The target is a phasin domain-containing protein from Betaproteobacteria.

Target sequence: MSGWIGNSQAPEAVAEEATLSRFLEVGLQPVEARVAALERHGTDWLHTLIEEICEVEPPDAPNPAELAAWWGDLRANYTQWNQHLMQATLTLHEERQAEPISRFIGECPWRPLVDVARDVRAEVADAR

Starting nanobody, numbered sequentially along the chain: QVQLVESGGGLVQAGGSLRLSCAASGFDLSSRQVWWYRQAPGKEREWVAAIDPITDQTWYADSVKGRFTISRDNAKNTVYLQMNSLKPEDTAVYYCNVYRASSSSSKRSYWGQGTQVTVSA

A model of the two together, with the target as the first chain:
């Protein structure tokens, strides 16, 4: 297949992609913009968004400002784990050592990053 | 649909320069790591460079450090590989790759068709 084309599976794939992209994009905005988004969409919206992509619990009964601050902290955590993924992938490519990426898979709370790590490990193994 | 298209390859004399492009459609490159690989005839595919679009950190294989620079333009949804001081051993098909561009489990990674770089002595 020369390119990936959406089909009957596309709505679910598009929703998950939109969920991650929305989390990352809005999480980069100033705290005031995050608060405005939570006031517009409700706090349950963010909780639902995160449950699909990360093994983490939101704060108990937060006001929008507390939730927006937590969102920013969580976004920073994603960035830190993404850096760990890159380093583990480089170790696999440069040193042919899979232990760091395997440890990453067991420890990282971010489902999208774990999925990437599994695919990287599998693809290198299949290539020889 | 998720697609990656490489361009910018060609024939160049040793010491010359080329800029490769990796243009994406169907997903946002600003949320995904982009990897450049190359494969010369009869050799295994080897990693060349990578960029973390979130932190703008870049990494390079030892064989290209100081000569190649990876960068991005989010407005064009494109990643570039600037290749300077080219050597005959840089001759290869160059590929960009993104792992899990979509959350669909049907594909582990997306690769372009590749772009040929030929460096003559």
């Amino acid at each position: 297949m020369s390119g990936w084309i959406g089909n009957s599976q596309a709505p679910e794939a598009v929703a998950e992609e939109a969920t991650l992209s929305r989390f990352l994009e809005v999480g980069l905005q100033p705290v005031e913009a995050r608060v405005a988004a939570l006031e517009r969409h409700g706090t349950d919206w963010l909780h639902t968004l995160i449950e699909e992509i990360c093994e983490v619990e939101p704060p108990d009964a937060p006001n929008p400002a507390e939730l927006a601050a937590w969102w920013g902290d969580l976004r920073a955590n994603y960035t830190q784990w993404n850096q760990h993924l890159m380093q583990a992938t480089l170790t696999l490519h440069e040193e042919r050592q899979a232990e760091p990426i395997s440890r990453f898979i067991g420890e990282c709370p971010w489902r999208p990053l774990v999925d990437v790590a599994r695919d990287v490990r599998a693809e290198v193994a299949d290539a020889r | 649909q998720v697609q990656l298209v490489e361009s910018g390859g060609g024939l160049v004399q040793a010491g010359g320069s080329l800029r490769l492009s990796c243009a994406a459609s169907g997903f946002d490159l600003s949320s995904r790591q982009v990897w450049w690989y190359r494969q010369a005839p009869g050799k295994e595919r080897e990693w060349v460079a990578a960029i973390d679009p979130i932190t703008d950190q870049t990494w390079y294989a030892d064989s290209v450090k100081g000569r190649f620079t990876i960068s991005r333009d989010n407005a064009k949804n494109t990643v570039y590989l600037q290749m300077n001081s080219l050597k005959p051993e840089d001759t290869a098909v160059y590929y960009c790759n993104v792992y899990r561009a979509s959350s669909s489990s049907s594909k582990r990674s997306y690769w372009g068709q590749g772009t040929q770089v030929t460096v003559s002595a």

Every structure and outcome here is a prediction model's reading of the interface, with nothing measured at the bench.

## D28Y and Q33N

Should we worry that D28Y and Q33N, both in the binder's CDR1, might wreck binding? No, they are predicted to enhance it, and this design becomes the reference.

N33 keeps the hydrogen bond to target N82 and the contact with target M86, though the shorter amide gives up a bond to the N82 backbone. Y28, like the aspartate before it, only grazes the target. The binder settles differently and its S103 loses a hydrogen bond to target E16. These contacts don't explain the gain, and neither mutation can claim it alone.

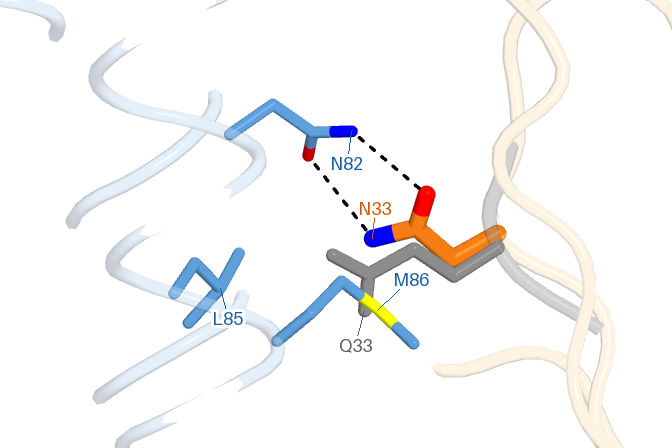
Q33N beside target N82, L85 and M86, with the old side chain in gray, the new one in orange and target residues in blue. Throughout, dashed lines are the polar contacts of just the one model drawn; the description keeps to bonds found in a majority of the models.

## S109N

Would S109N, in CDR3, be worth keeping? No, predicted binding declines with it.

Serine and asparagine both hydrogen-bond to target E123, so the difference seems to lie nearby. Binder R100 loses its bond to the backbone of target A13, while binder A101 and R108 lose contact with target D115 and A122, respectively. The larger side chain may unsettle the loop in this setting.

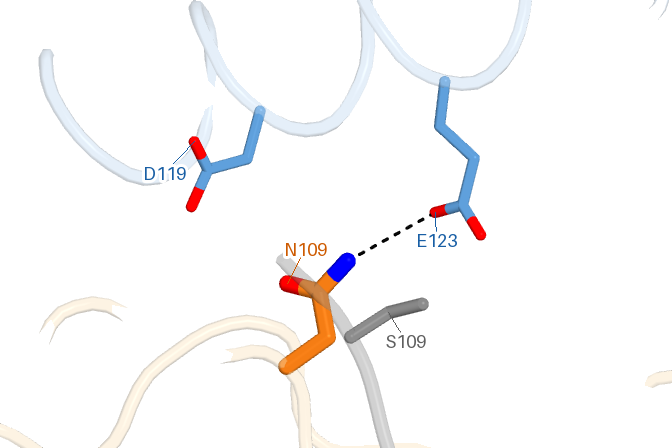
S109N with target D119 and E123.

## S31P and N33L

Does a design with S31P and N33L retain less affinity than the reference? Yes, it is predicted to retain much less.

These CDR1 mutations swap hydrogen bonds for nonpolar contacts. S31 bonds to target E17 and S21, whereas proline rests against target L20. L33 leaves target N82 and M86 for L85. The binder moves, and its W35 comes away from target L90 and H93. Proline's rigid backbone, the missing amide or both could be responsible.

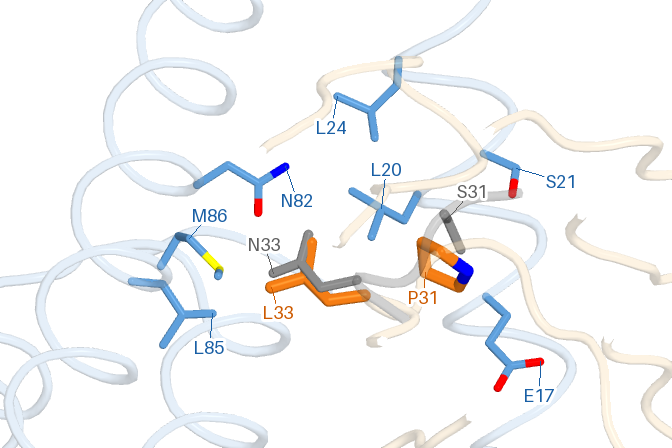
S31P and N33L with target E17, L20, S21, L24, N82, L85 and M86.

## I54D

Is there reason to fear I54D, in CDR2? Yes, binding is predicted to worsen sharply.

Isoleucine lies against target L24, Y78 and T79. Aspartate keeps only T79 of these, hydrogen-bonding to it, and adds a salt bridge to target R75. But the binder repositions: its S31 loses the bonds to target E17 and S21, its W35 leaves target L90, and its D62 comes close to the like charge of target E94. Those costs apparently outweigh the new ion pair.

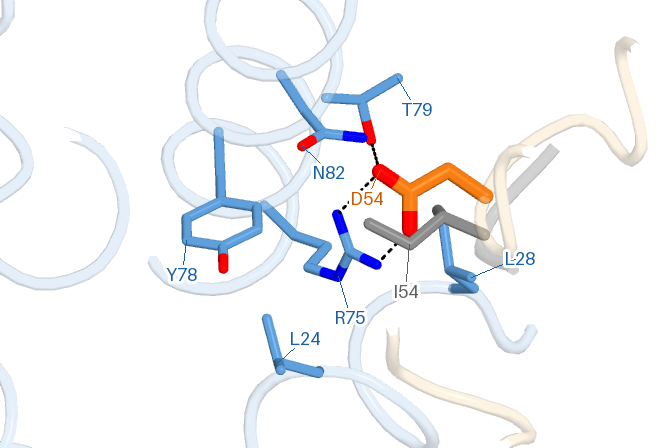
I54D with target L24, L28, R75, Y78, T79 and N82.

## S31I

If we adopt S31I in CDR1, does it earn its place? Yes, predicted binding improves, and this is the new reference.

Serine's hydrogen bonds to target E17 and S21 give way to an isoleucine nestled against E17, L20, S21 and L24. Those leucines offer a greasy helix face that a branched hydrocarbon can cover, which probably repays the lost bonds. The backbone of binder Y28 also gains a hydrogen bond to target E17.

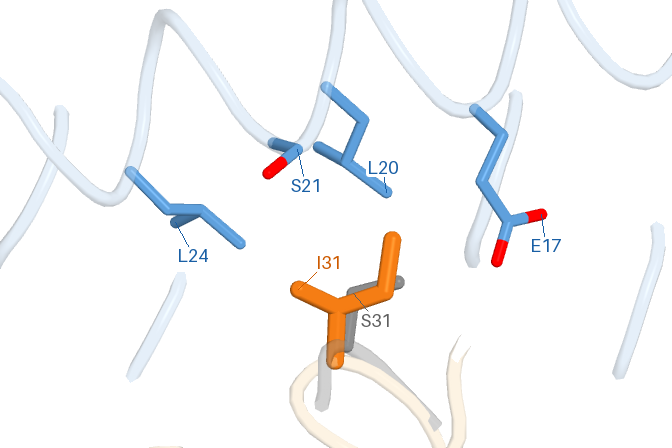
S31I with target E17, L20, S21 and L24.

## R32K and Y99R

Do R32K in CDR1 and Y99R in CDR3 leave the binder with less affinity? Yes, far less, according to the prediction.

K32 preserves the salt bridge to target E17. At binder position 99, tyrosine lies against target V120 and E123, while arginine touches V116 and V120 and pairs with E123. Meanwhile, binder W111 loses its hydrogen bond to E123 and binder I31 its contact with E17. Arginine may be a poor substitute for the ring, but R32K could share the blame.

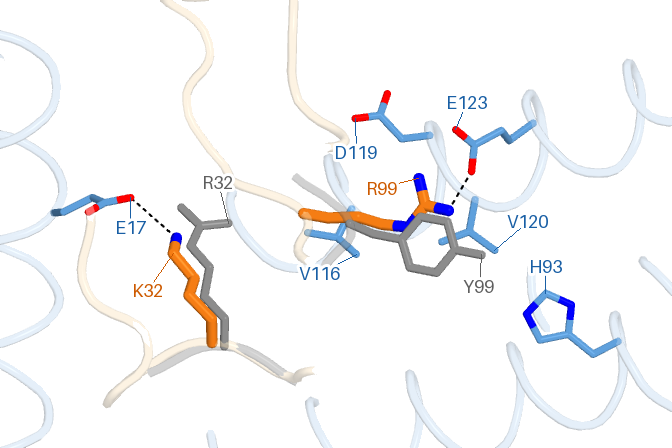
Y99R and R32K with target E17, H93, V116, D119, V120 and E123.

## Y28D and Y99K

Should Y28D and Y99K make us nervous? Yes, binding is expected to weaken.

D28 keeps the backbone hydrogen bond to target E17 and adds one to target S21, but loses the ring's contacts with target W4 and E17. K99 behaves like the arginine, reaching target V116 and V120 and forming a salt bridge with E123. The binder shifts, and its W111 and W47 lose hydrogen bonds to target E123 and E94, respectively. Removing either tyrosine could account for the decline.

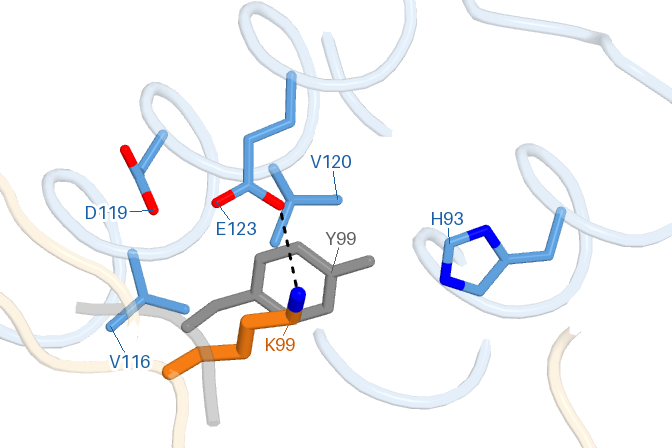
Y99K with target H93, V116, D119, V120 and E123.

## Y28R, I31L, N33I and D52S

Are Y28R, I31L and N33I in CDR1 worth taking on, along with D52S in CDR2? No, predicted binding falls steeply.

R28 finds no stable partner, and L31 keeps only target S21 from the patch that isoleucine covers. I33 sits against target L85 and M86, but neither it nor S52 keeps the hydrogen bond its predecessor makes to target N82. The binder moves and its W35 leaves target H93. With so much lost together, no single culprit stands out.

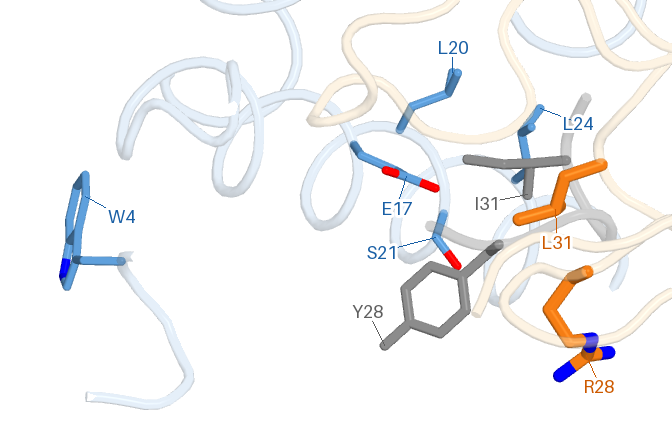
Y28R and I31L with target W4, E17, L20, S21 and L24.

## A101L

Does A101L, in CDR3, cost any affinity? No, predicted affinity is about the same, so the reference stands.

Alanine touches target D115, whereas leucine reaches target L20, a more natural partner for a hydrocarbon. Binder Y99 gains contact with target V116, and binder S102 hydrogen-bonds to target E16. It looks like a better fit, and the contacts don't reveal why no benefit follows.

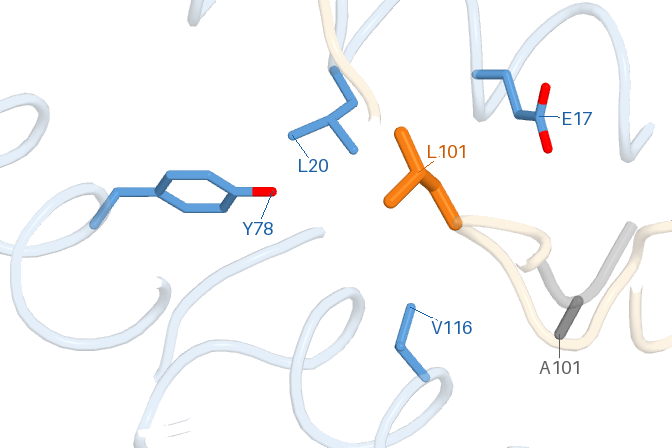
A101L with target E17, L20, Y78 and V116, the old binder overlaid on the new pose.

## Y28F and Y99R

Could Y28F and Y99R harm binding? Yes, they are predicted to weaken it.

F28 keeps the contact and backbone bond with target E17, though it no longer touches target W4. R99 forms salt bridges with target D119 and E123, while binder S109 loses its hydrogen bond to E123. Each design with a positive charge at binder position 99 has fared worse, suggesting that an aromatic ring suits the neighboring target valines better. That remains an inference, since another mutation always comes along.

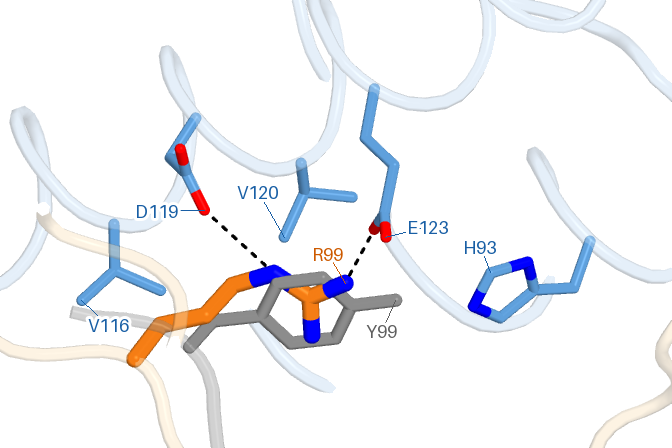
Y99R with target H93, V116, D119, V120 and E123.

## I54D with I31 in place

Is I54D worth keeping on the reference that now carries I31? Yes, predicted binding improves, and the design becomes the reference.

Here I54 contacts only target Y78, so there is less to give up. Aspartate again pairs with target R75 and hydrogen-bonds to T79. As the binder shifts, its S30 bonds to target E25 and its I31 trades target E17 for E25, although binder D52 and W47 lose hydrogen bonds.

Only S31I separates this design from the earlier I54D design. Isoleucine's nonpolar contacts plausibly tolerate a movement that breaks serine's more directional hydrogen bonds.

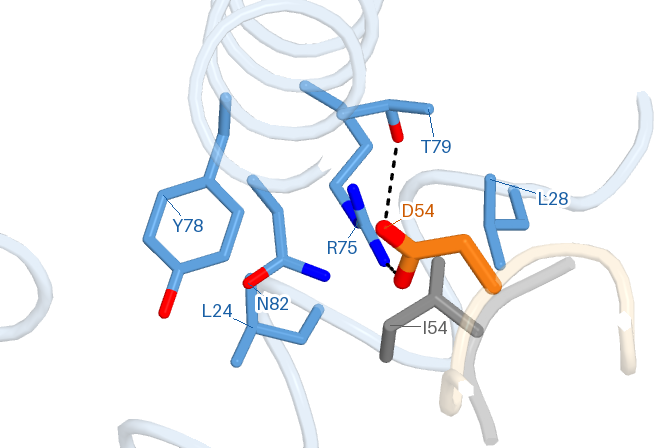
I54D with target L24, L28, R75, Y78, T79 and N82.

## A101L with D54 in place

Does A101L lower affinity in this new setting? No, the prediction is essentially level, and the mutation is left out.

Alanine only skims target D115 and D119, while leucine lies against target L20 and P112. The binder adjusts and its W111 loses contact with target E123, which may cancel any benefit.

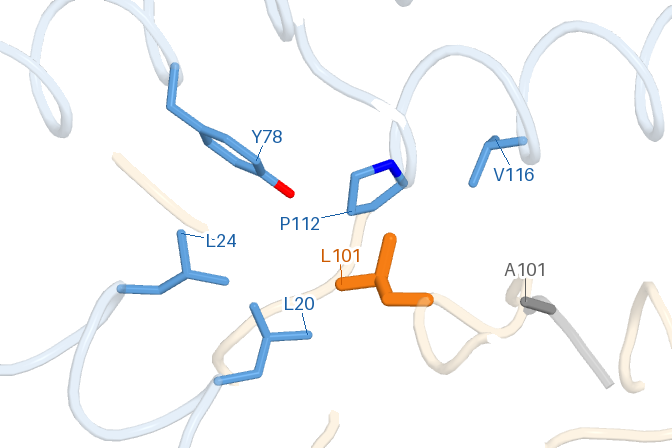
A101L with target L20, L24, Y78, P112 and V116, the old binder overlaid on the new pose.

## Y28T

Should we be wary of Y28T, in CDR1? Yes, binding is predicted to worsen.

Threonine keeps the backbone bond to target E17 and adds a side-chain hydrogen bond to it, but lacks the ring's contact with target E17 and S21. In this setting, covering the helix seems to be worth more than the extra bond.

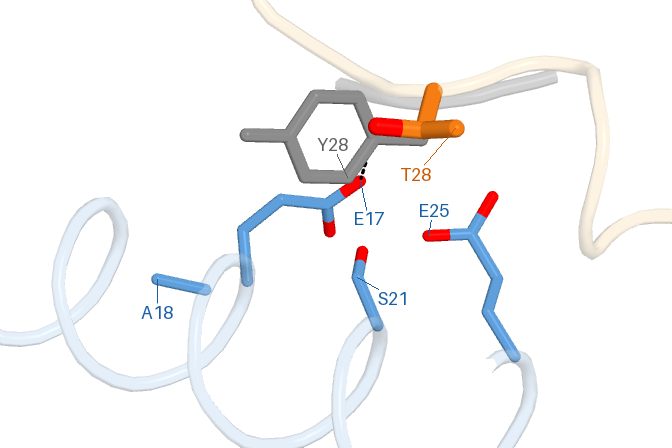
Y28T with target E17, A18, S21 and E25.

## N33H

Would N33H, in CDR1, be worth adopting? Not especially: predicted binding hardly changes, and N33 stays.

Histidine rests against target N82 and M86 without asparagine's hydrogen bond to N82. That bond therefore looks dispensable, at least when another polar side chain fills the space.

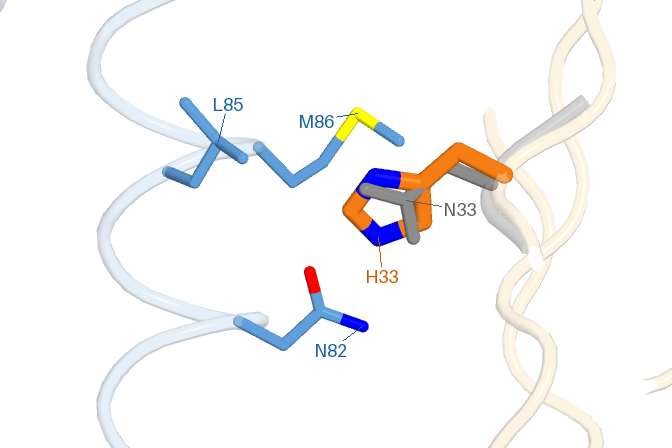
N33H with target N82, L85 and M86.

## Y28T, R32N, A101L and S109N

Does combining Y28T and R32N in CDR1 with A101L and S109N in CDR3 leave less affinity? No, the design is predicted to hold more, and it becomes the reference.

L101 meets target P112, but otherwise the contacts thin out. T28 merely brushes target E17 and S21, N32 drops arginine's salt bridge to E17, and N109, like the serine, hardly reaches target E123. The binder repositions, and its D54 loses the hydrogen bond to target T79.

These changes don't explain the gain. Y28T and S109N are each unfavorable alone on earlier references, A101L is neutral and R32N is never tried alone, so the credit belongs to the combination.

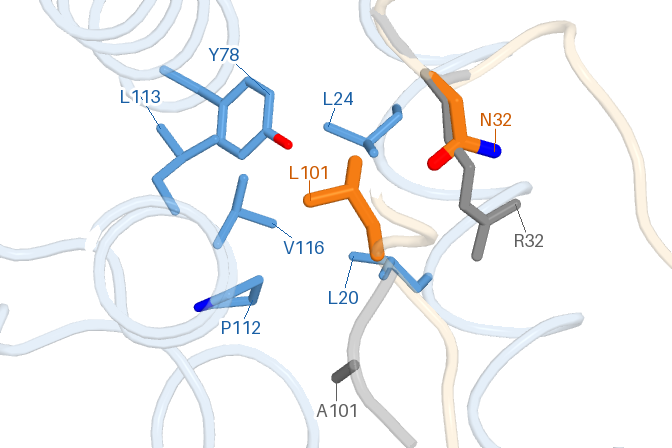
A101L and R32N with target L20, L24, Y78, P112, L113 and V116, the old binder overlaid on the new pose.

## T28G, S30K, D52G and S102A

Might T28G, S30K, D52G and S102A, spread across all three CDRs, damage binding? Yes, it is expected to decline.

K30 replaces a hydrogen bond to target E25 with a salt bridge, and A102 settles against target E16, E17 and L20, where serine makes little contact. Both glycines stay marginal to the interface and may loosen their loops. As the binder moves, its I31, W35 and W47 lose contact with target E25, H93 and E94, respectively, which may outweigh the gains.

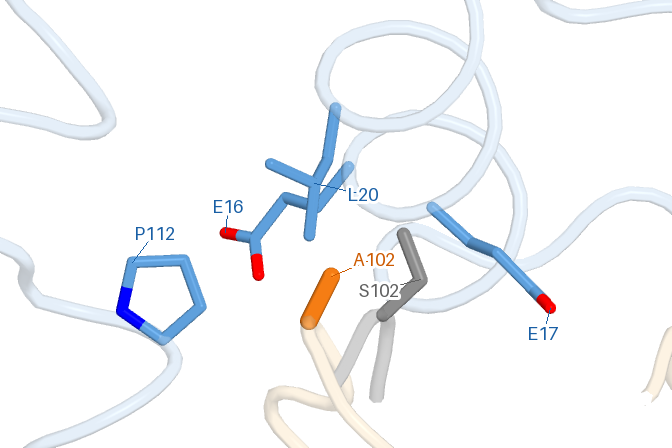
S102A with target E16, E17, L20 and P112.

## N33R, A50I, L101F and R108K

Would N33R, A50I, L101F and R108K be a useful set to keep? No, predicted binding drops heavily.

In CDR1, R33 keeps asparagine's contacts with target N82 and M86, and in CDR2, I50 presses more firmly on M86. In CDR3, F101 extends from target P112 to L20 and L24, while K108 moves the salt bridge from target D119 to D115. However, binder W35 loses target M86 and L90, and binder Y37 loses its hydrogen bond to target H93. Added bulk may crowd these aromatics off the helix, though no mutation is isolated.

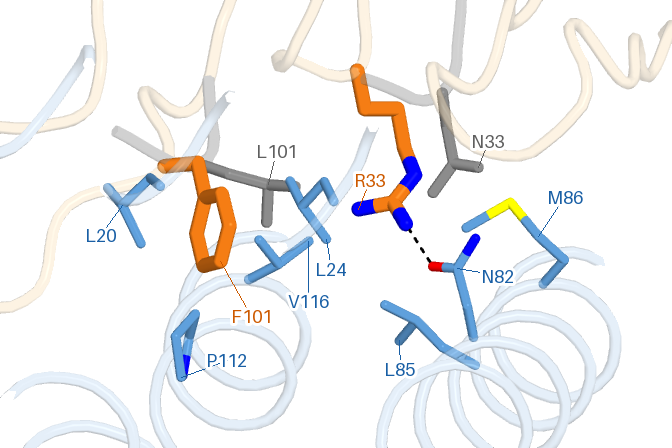
L101F and N33R with target L20, L24, N82, L85, M86, P112 and V116.

## What this target wants

The best design overall carries D28T, S31I, R32N, Q33N, I54D, A101L and S109N relative to the start. It is predicted to bind far better, with a confidently modelled interface.

Final sequence: QVQLVESGGGLVQAGGSLRLSCAASGFTLSINNVWWYRQAPGKEREWVAAIDPDTDQTWYADSVKGRFTISRDNAKNTVYLQMNSLKPEDTAVYYCNVYRLSSSSSKRNYWGQGTQVTVSA

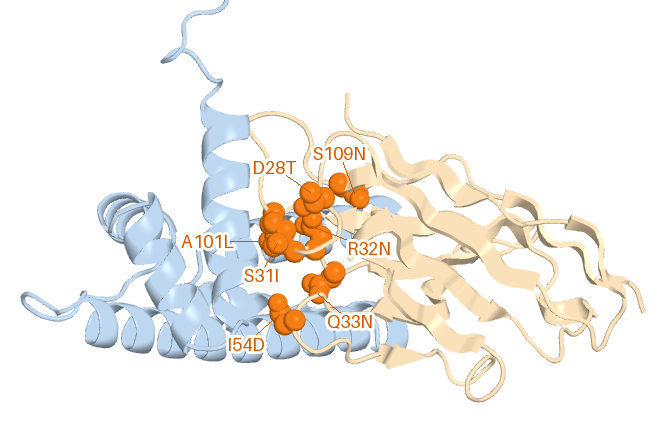
The whole final complex, with the target in pale blue, the binder in pale orange and side chains that differ from the start as orange spheres.

The predictions favor an aromatic core, with binder W35, Y37, W47 and W59 covering the target helix from M86 to E94. These residues are never mutated, but every design that loosens W35's hold fares worse.

Around that core, they favor isoleucine at binder position 31, against target L20, S21, L24 and E25, and aspartate at 54, facing target R75, provided I31 is present. Position 33 accepts asparagine or histidine beside target N82 and M86, and tyrosine is preferred at 99, over target V116 and V120. The best design also has polar links from binder S30 to target E25, binder T55 and Q57 to target Q83, binder E44 to target R96, binder R100 to target E17 and binder R108 to target D119. Leucine at binder position 101 is tolerated, with no benefit shown alone.

The predictions argue against arginine or lysine at binder position 99, proline or leucine at 31, and leucine, isoleucine or arginine at 33, though all are tried only in combinations. They also discourage adding a salt bridge at the expense of existing contacts, or assuming that a mutation will behave the same way once its neighbors change.